# Side-chain changes in a minibinder against a Helicobacter YrdC-like protein

The target is a YrdC-like domain-containing protein from Helicobacter.

Target sequence: MIYLAQSDTTAGFLSLDFHQLNTIKGREISKNVLITTSSLQNLKKITRVPNLHKNRVRKSKKTTFIYKEPKNIAVRVVMSGLHQEFLSFFDALYSSSANFHKQKFILDYALAKSDVVVLDKRGIEEKEASKIFLIHHKKIRKIRG

Starting binder sequence: MTKREVVRLFSEVAEKLSKNLPKGGKPRVKVRFRKEPDDDVDVSELDRSFRVALKFVLGREESEERLREILRDAGLSEESVEAVVRVYLGE

The two are predicted to dock like this:
Amino acid sequence: MIYLAQSDTTAGFLSLDFHQLNTIKGREISKNVLITTSSLQNLKKITRVPNLHKNRVRKSKKTTFIYKEPKNIAVRVVMSGLHQEFLSFFDALYSSSANFHKQKFILDYALAKSDVVVLDKRGIEEKEASKIFLIHHKKIRKIRG
Amino acid sequence: MTKREVVRLFSEVAEKLSKNLPKGGKPRVKVRFRKEPDDDVDVSELDRSFRVALKFVLGREESEERLREILRDAGLSEESVEAVVRVYLGE
Repeated sequence: MIYLAQSDTTAGFLSLDFHQLNTIKGREISKNVLITTSSLQNLKKITRVPNLHKNRVRKSKKTTFIYKEPKNIAVRVVMSGLHQEFLSFFDALYSSSANFHKQKFILDYALAKSDVVVLDKRGIEEKEASKIFLIHHKKIRKIRG
Repeated sequence: MTKREVVRLFSEVAEKLSKNLPKGGKPRVKVRFRKEPDDDVDVSELDRSFRVALKFVLGREESEERLREILRDAGLSEESVEAVVRVYLGE
């Protein structure tokens, strides 16, 4: 099952199964995929957040953190807005931008590859991607944005 | 139900509820299924997506009794009400 929605950042494909996301994007089937969730409580079920970084993670918006330990997991917590409300019906969803890998966003492609479209007043369009930081022990490093 | 029957039922429910929401407002979010689901998508995945979409349109999880009231007030037939409730309960 592939959802298409306007996320907190850009138009996204979402699924419980990251293999399906990699397939429709034309990526290696086992490639790691961003995890999105609706609360810090759900984040704690996914990975351990070092105490030193908890305030940064709590206060950040439109930001992905890569938790290098223990499993090198990328997670974005969406704490408000219409996309948060959608995500609140799940513990977490895998998410990727709604485009074929390394190609521009094309609405007809995104519609053709999704099973369910979640449509709100924002429509479905490409917007700026999230910031990305890598968290490893006491260190944090900006990867993007 | 078949995949087409699920999509038709959800389309009817979404239309009826958007006109007759219990809170008197327009839905902030619309959920649309494709008319022709892929062959590899089974009916149980469509039913799950319908349950999620229904809860999202309603804005919260509803009891069976309250769901029946909402659907009847929206003008759904008893056959449609029973079909929606069965999908909502995961039957």

Nothing here rests on measurement; all structures and effects on binding are predicted.

## 1. R48K

The R48K variant is expected to bind more weakly than the starting design, our first template. Lysine keeps the positive charge on the binder's second helix but gives up arginine's broad guanidinium group. Neither design docks convincingly, so no contact explains the difference.

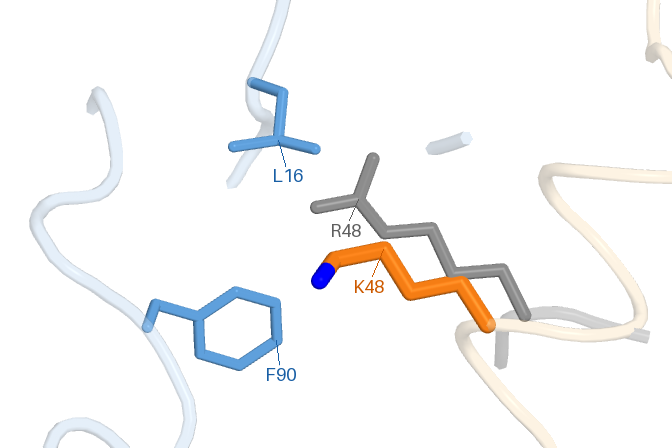
R48K near target Leu16 and Phe90, with the old side chain in gray, the new one in orange and target residues in blue. Throughout, dashed lines are the polar contacts of just the one model drawn; the text goes by what most predictions agree on, which may be fewer bonds.

## 2. K30A and S49D

From what the model says, K30A with S49D likely diminishes binding. Removing a lysine from the first strand and adding an aspartate to the second helix makes the binder more negative. Without a reliable placement on the target, I cannot tell whether that matters.

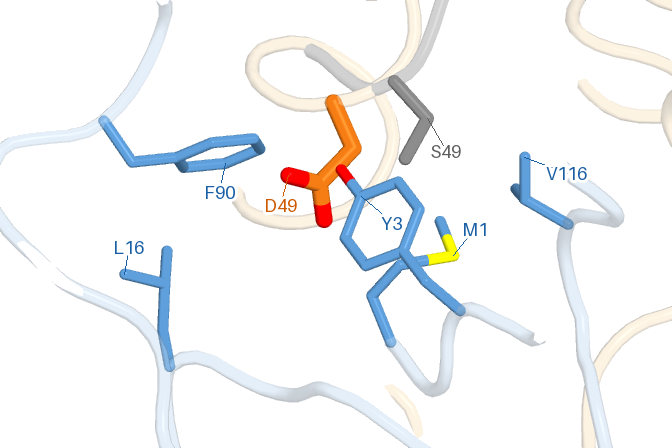
S49D with target Met1, Tyr3, Leu16, Phe90 and Val116.

## 3. F33L and S49D

Honestly, the F33L and S49D mutant looks like a step backward in the prediction. The aspartate now accompanies a smaller hydrophobic residue on the first strand, and the docking remains uncertain. Asp49 is common to this loss and the previous one, which makes it a suspect without isolating it.

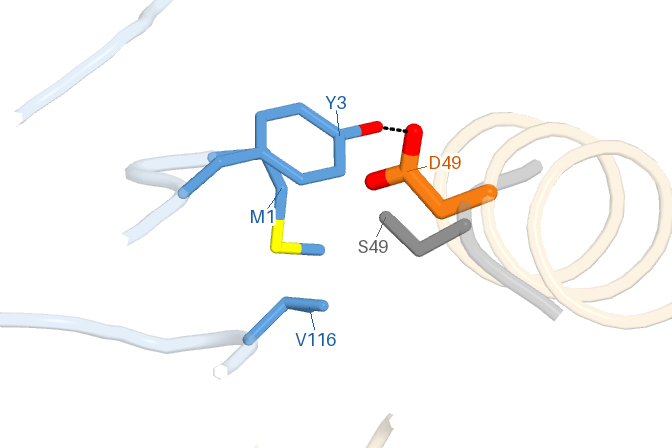
S49D beside target Met1, Tyr3 and Val116.

## 4. K30W, R32L and E45A

The variant with K30W, R32L and E45A is predicted to bind less well than the template. Two basic residues on the binder's strand turn hydrophobic, and its second helix loses an acid. The added greasy surface yields no well-defined complex, so the starting design stays.

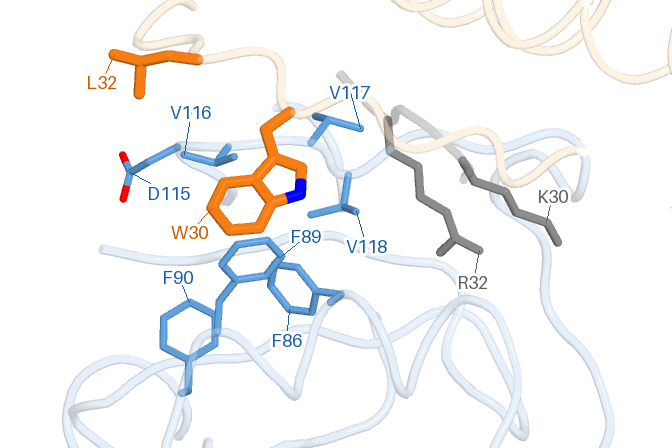
K30W and R32L, with the old binder laid onto the new pose, near target Phe86, Phe89, Phe90 and Asp115 through Val118.

## 5. V29M, V31M and R32Y

According to the model, combining V29M, V31M and R32Y likely enhances binding, and a credible complex appears. Binder Met29, in the loop before the first strand, rests against target helix residues Leu82 and Phe86. On the strand itself, Met31 packs against target Tyr3, Val116 and Val118, while Tyr32 makes a backbone hydrogen bond to target Val117 and leans on Leu119.

The binder is thus pairing its strand with one of the target's. Long, flexible methionines may reach hydrophobic surface that valines cannot, though this comparison credits no single change. All three enter the template.

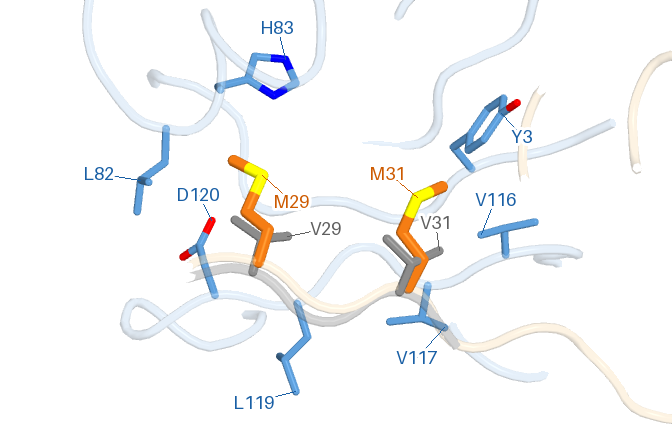
V29M and V31M among target Tyr3, Leu82, Val116, Val117 and Leu119.

## 6. Y32R and R48K

The Y32R and R48K mutant looks like an improvement in the model and becomes the template. Back as arginine, binder residue 32 keeps the backbone bond to target Val117 and the packing on Leu119. Binder Lys48 lies against target Phe90, as Arg48 did.

The new contact is nearby, where binder Lys30 settles against target Leu119. That may help, but the contacts at the changed positions do not explain the gain.

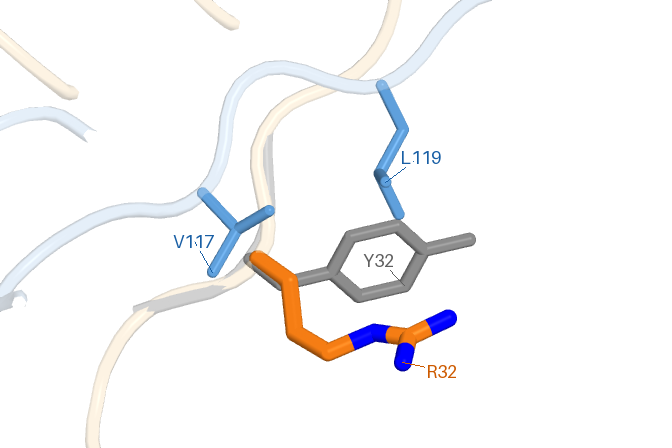
Y32R alongside target Val117 and Leu119.

## 7. R34N

The R34N variant is expected to show weaker binding than the template. Binder Arg34, in the loop after the strand, hydrogen-bonds to the backbone of target Ala112 and Ser114, and meets Asp115 through both packing and a backbone bond.

Asparagine keeps those contacts with target Asp115, bonds to Ser114 and the Leu111 backbone, and touches Val117; binder Lys35 also reaches Asp115. With so much contact remaining, the loss is not obvious. Perhaps arginine's positive charge better suits a site lined by backbone carbonyls and an aspartate.

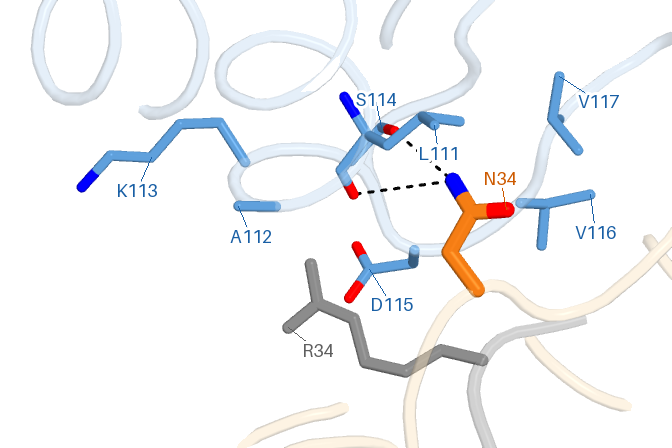
R34N against the target stretch from Leu111 to Val117.

## 8. R34F and S49L

From what the model says, R34F with S49L likely diminishes binding severely, and the binder no longer has a dependable placement. Phenylalanine cannot reproduce arginine's side-chain hydrogen bonds to the target backbone. On the binder's second helix, leucine replaces a small serine that hydrogen-bonds to target Tyr3. Lost polarity or awkward bulk at either site could be responsible.

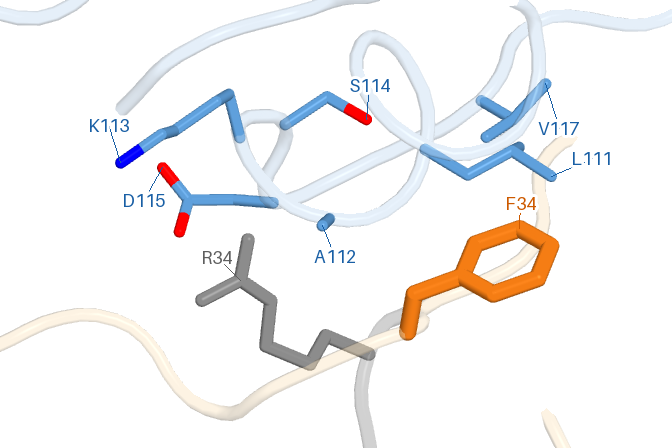
R34F with target Leu111 through Asp115, and Val117.

## 9. K55Y and F56I

Frankly, the K55Y and F56I mutant looks like a big step backward in the prediction. In the template's second helix, Lys55 lies on target Phe89, and Phe56 packs against target Phe86 and Phe89. The variant has no trustworthy pose. Branched isoleucine may fit this aromatic patch poorly compared with a flat ring, although the bulky tyrosine could also interfere.

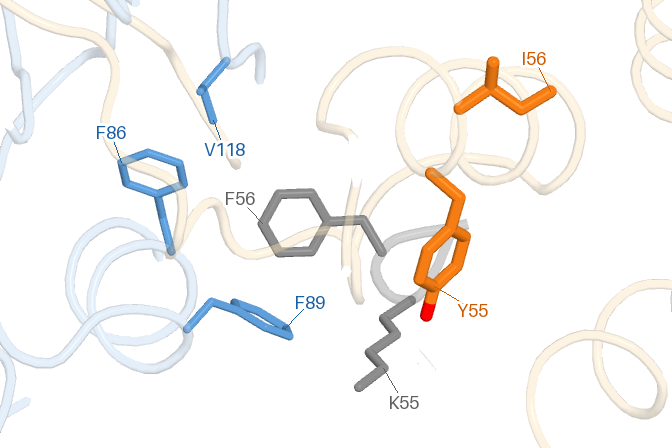
F56I and K55Y, laid onto the template's pose, by target Phe86, Phe89 and Val118.

## 10. R32P, R34V and K55E

The variant carrying R32P, R34V and K55E is predicted to bind far more weakly than the template, and its docking becomes uncertain. Proline lacks an amide hydrogen and distorts strands, a plausible problem where binder residue 32 pairs with target Val117. Meanwhile, valine removes the side-chain hydrogen bonding of binder Arg34, and Glu55 reverses a charge next to target Phe89. Their shares of the loss cannot be separated.

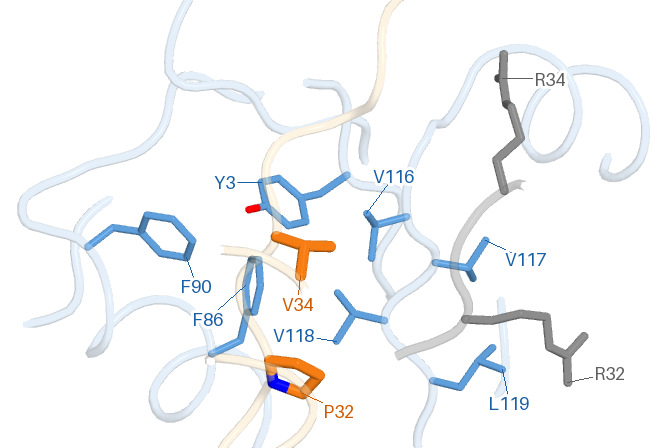
R34V and R32P, laid onto the template's pose, with target Tyr3, Phe86, Phe90 and Val116 through Leu119.

## 11. R28Y and R34M

By the model's account, R28Y with R34M likely weakens binding a great deal. These loop arginines flank the binder's strand: Arg28 forms a salt bridge with target Glu85 and touches Leu82, while Arg34 bonds to the target backbone at Ala112 and Ser114. With both neutralized, no clear complex emerges, suggesting that one or both help pin the strand in place.

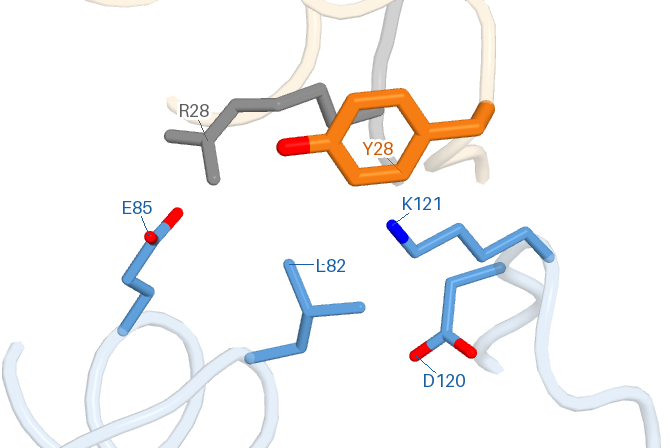
R28Y near target Leu82, Glu85, Asp120 and Lys121.

## 12. S49T and F56K

The S49T and F56K mutant looks like a major setback in the calculation, with no settled pose. Lysine brings a charge to the spot where binder Phe56 meets target Phe86 and Phe89, and burying it would probably be costly. Threonine keeps a hydroxyl that might bond to target Tyr3, but its extra methyl could crowd the site, so I would not assume it is harmless.

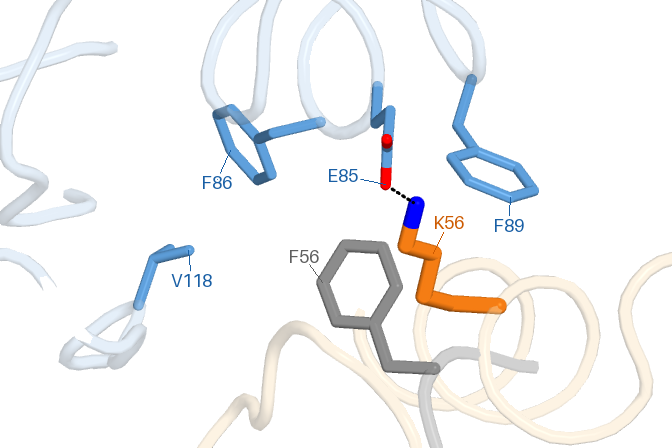
F56K with target Glu85, Phe86, Phe89 and Val118.

## 13. M31L, R32H and E45M

The M31L, R32H and E45M variant is expected to bind more weakly than the template. Binder Leu31 still contacts target Val116 and Val118 but no longer reaches Tyr3. Binder His32 preserves arginine's contacts with target Val117 and Leu119. On the second helix, Met45 touches target Tyr3 and Leu16 as well as Met1, which glutamate already reached.

That extra packing does not rescue the combination. Leucine's shorter reach is one possible cause, and the loss of two charged side chains is another.

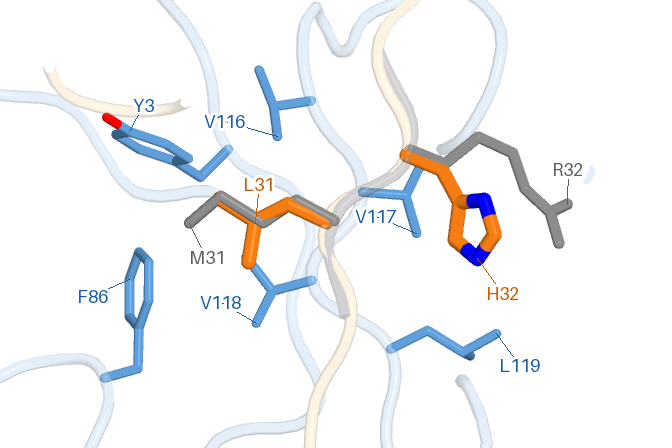
M31L and R32H beside target Tyr3, Phe86 and Val116 through Leu119.

## 14. K48R

From what the model says, K48R likely enhances binding, and it is carried forward. Either side chain packs against target Phe90. The visible gain is farther along the binder, where loop residue Arg60 now hydrogen-bonds to target Ser88 and rests on Phe89, perhaps because the helix sits a little differently.

This agrees with the preference for Arg48 in variant 1. The new template also differs from variant 5 only by Y32R, which points to Arg32 as the useful change in variant 6.

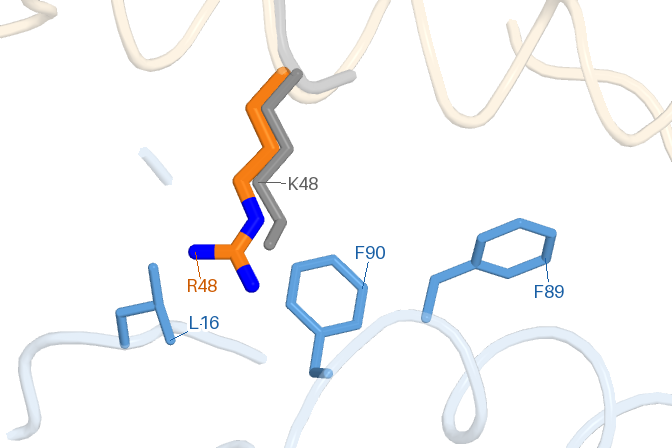
K48R with target Leu16, Phe89 and Phe90.

## 15. K30V and V41R

Honestly, the K30V and V41R mutant looks like a large step backward in the model, which can no longer place it reliably. Binder Lys30 meets target Leu119 through packing and a backbone bond, and valine could in principle keep that bond. Binder Val41, in a loop, touches target Met1, where a long, charged arginine may be unwelcome. Either change could contribute.

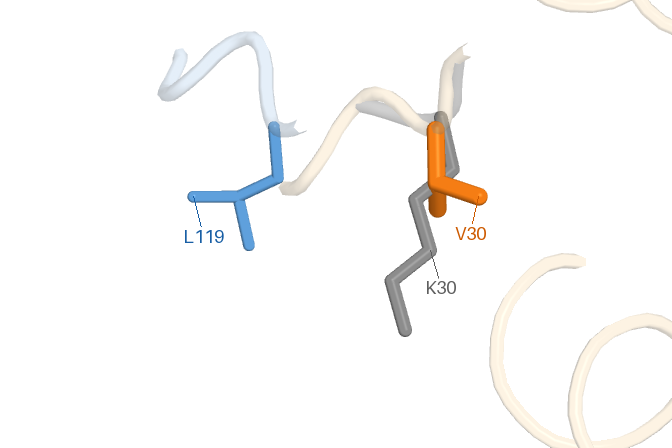
K30V next to target Leu119.

## 16. K30P and V52S

The K30P and V52S variant is predicted to show much weaker binding than the template, and it lacks a convincing pose. Proline probably disrupts the strand's backbone pairing with target Leu119. On the binder's second helix, serine puts a small polar group where valine packed against target Phe89, so both halves of the interface may suffer.

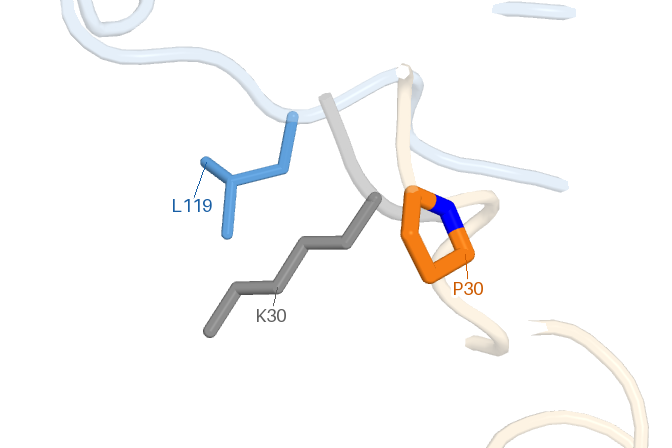
K30P next to target Leu119.

## 17. K30V and R34V

According to the model, K30V with R34V likely diminishes binding, though the complex holds together. Both valines keep their backbone bonds, to target Leu119 and Asp115 respectively. Binder Val30 loses the packing on Leu119. Binder Val34 touches target Leu111, Asp115, Val116 and Val117, but forfeits arginine's bonds to Ala112 and Ser114 and its salt bridge to Asp115.

Elsewhere, binder Met29 and Phe56 pick up target Val118 and Glu85 respectively, while binder Val41 leaves target Met1. I infer that added packing does not replace the polar grip. The surviving pose also suggests that these valines alone do not explain the collapses in variants 10 and 15.

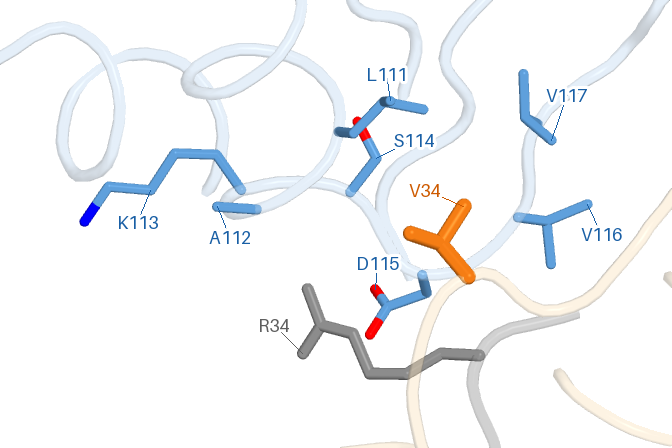
R34V along target residues Leu111 to Val117.

## 18. M29V and F33L

The M29V and F33L mutant looks like an improvement in the prediction, and both changes are kept. Binder Met29 had packed on target Leu82, whereas valine only grazes Val118 and Leu119. Binder Phe33 had packed on target Val116, whereas leucine just brushes Asp115 and Val116.

Binder Arg34 shifts its hydrogen bond from the backbone of target Ala112 to that of Leu111, and gains packing on Leu111 and Val117. Binder Arg28 and Lys30 lose their packing on target Leu82 and Leu119. Smaller side chains may let the strand seat more comfortably, but the contacts give no clear explanation.

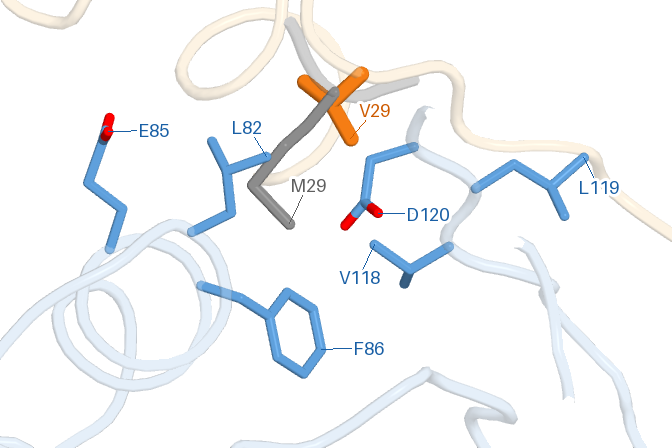
M29V among target Leu82, Glu85, Phe86, Val118 and Leu119.

## The resulting design and what the target wants

Variant 18 is the best overall, with a well-defined modelled interface and far better predicted binding than the start. After the reversions, it differs from the start only by V31M and F33L.

Final binder sequence: MTKREVVRLFSEVAEKLSKNLPKGGKPRVKMRLRKEPDDDVDVSELDRSFRVALKFVLGREESEERLREILRDAGLSEESVEAVVRVYLGE

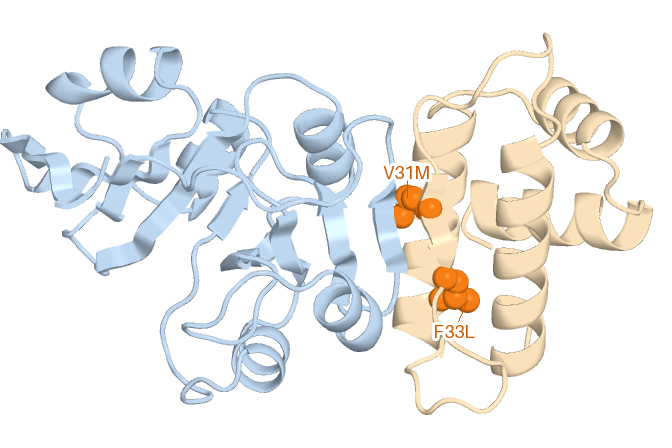
The whole final complex, with the target pale blue, the binder pale orange and side chains that differ from the start as orange spheres.

The predictions favor a binder whose residues 30, 32 and 34 pair, backbone to backbone, with target Leu119, Val117 and Asp115. Along that stretch they favor a flexible hydrophobic Met31 against target Val116 and Val118, arginine over tyrosine at 32, and the modestly sized Val29 and Leu33 as a pair. Basic residues secure the ends: binder Arg28 bridges to target Glu85, binder Arg34 bonds to the target backbone, and binder Lys35 bridges to target Asp115.

On the second helix, they favor hydrophobic Val52 and aromatic Phe56 over the target patch of Phe86, Phe89 and Phe90, edged by binder Lys55 and the loop's Arg60. A small polar Ser49 suits target Tyr3, binder Glu45 and Leu46 cover target Met1, and arginine outperforms lysine at binder position 48.

The predictions disfavor replacing Arg34, even when packing increases. They also argue against proline in the paired strand, larger residues at 49, and charged or polar replacements at 41, 52 and 56, although those warnings all come from variants with several changes.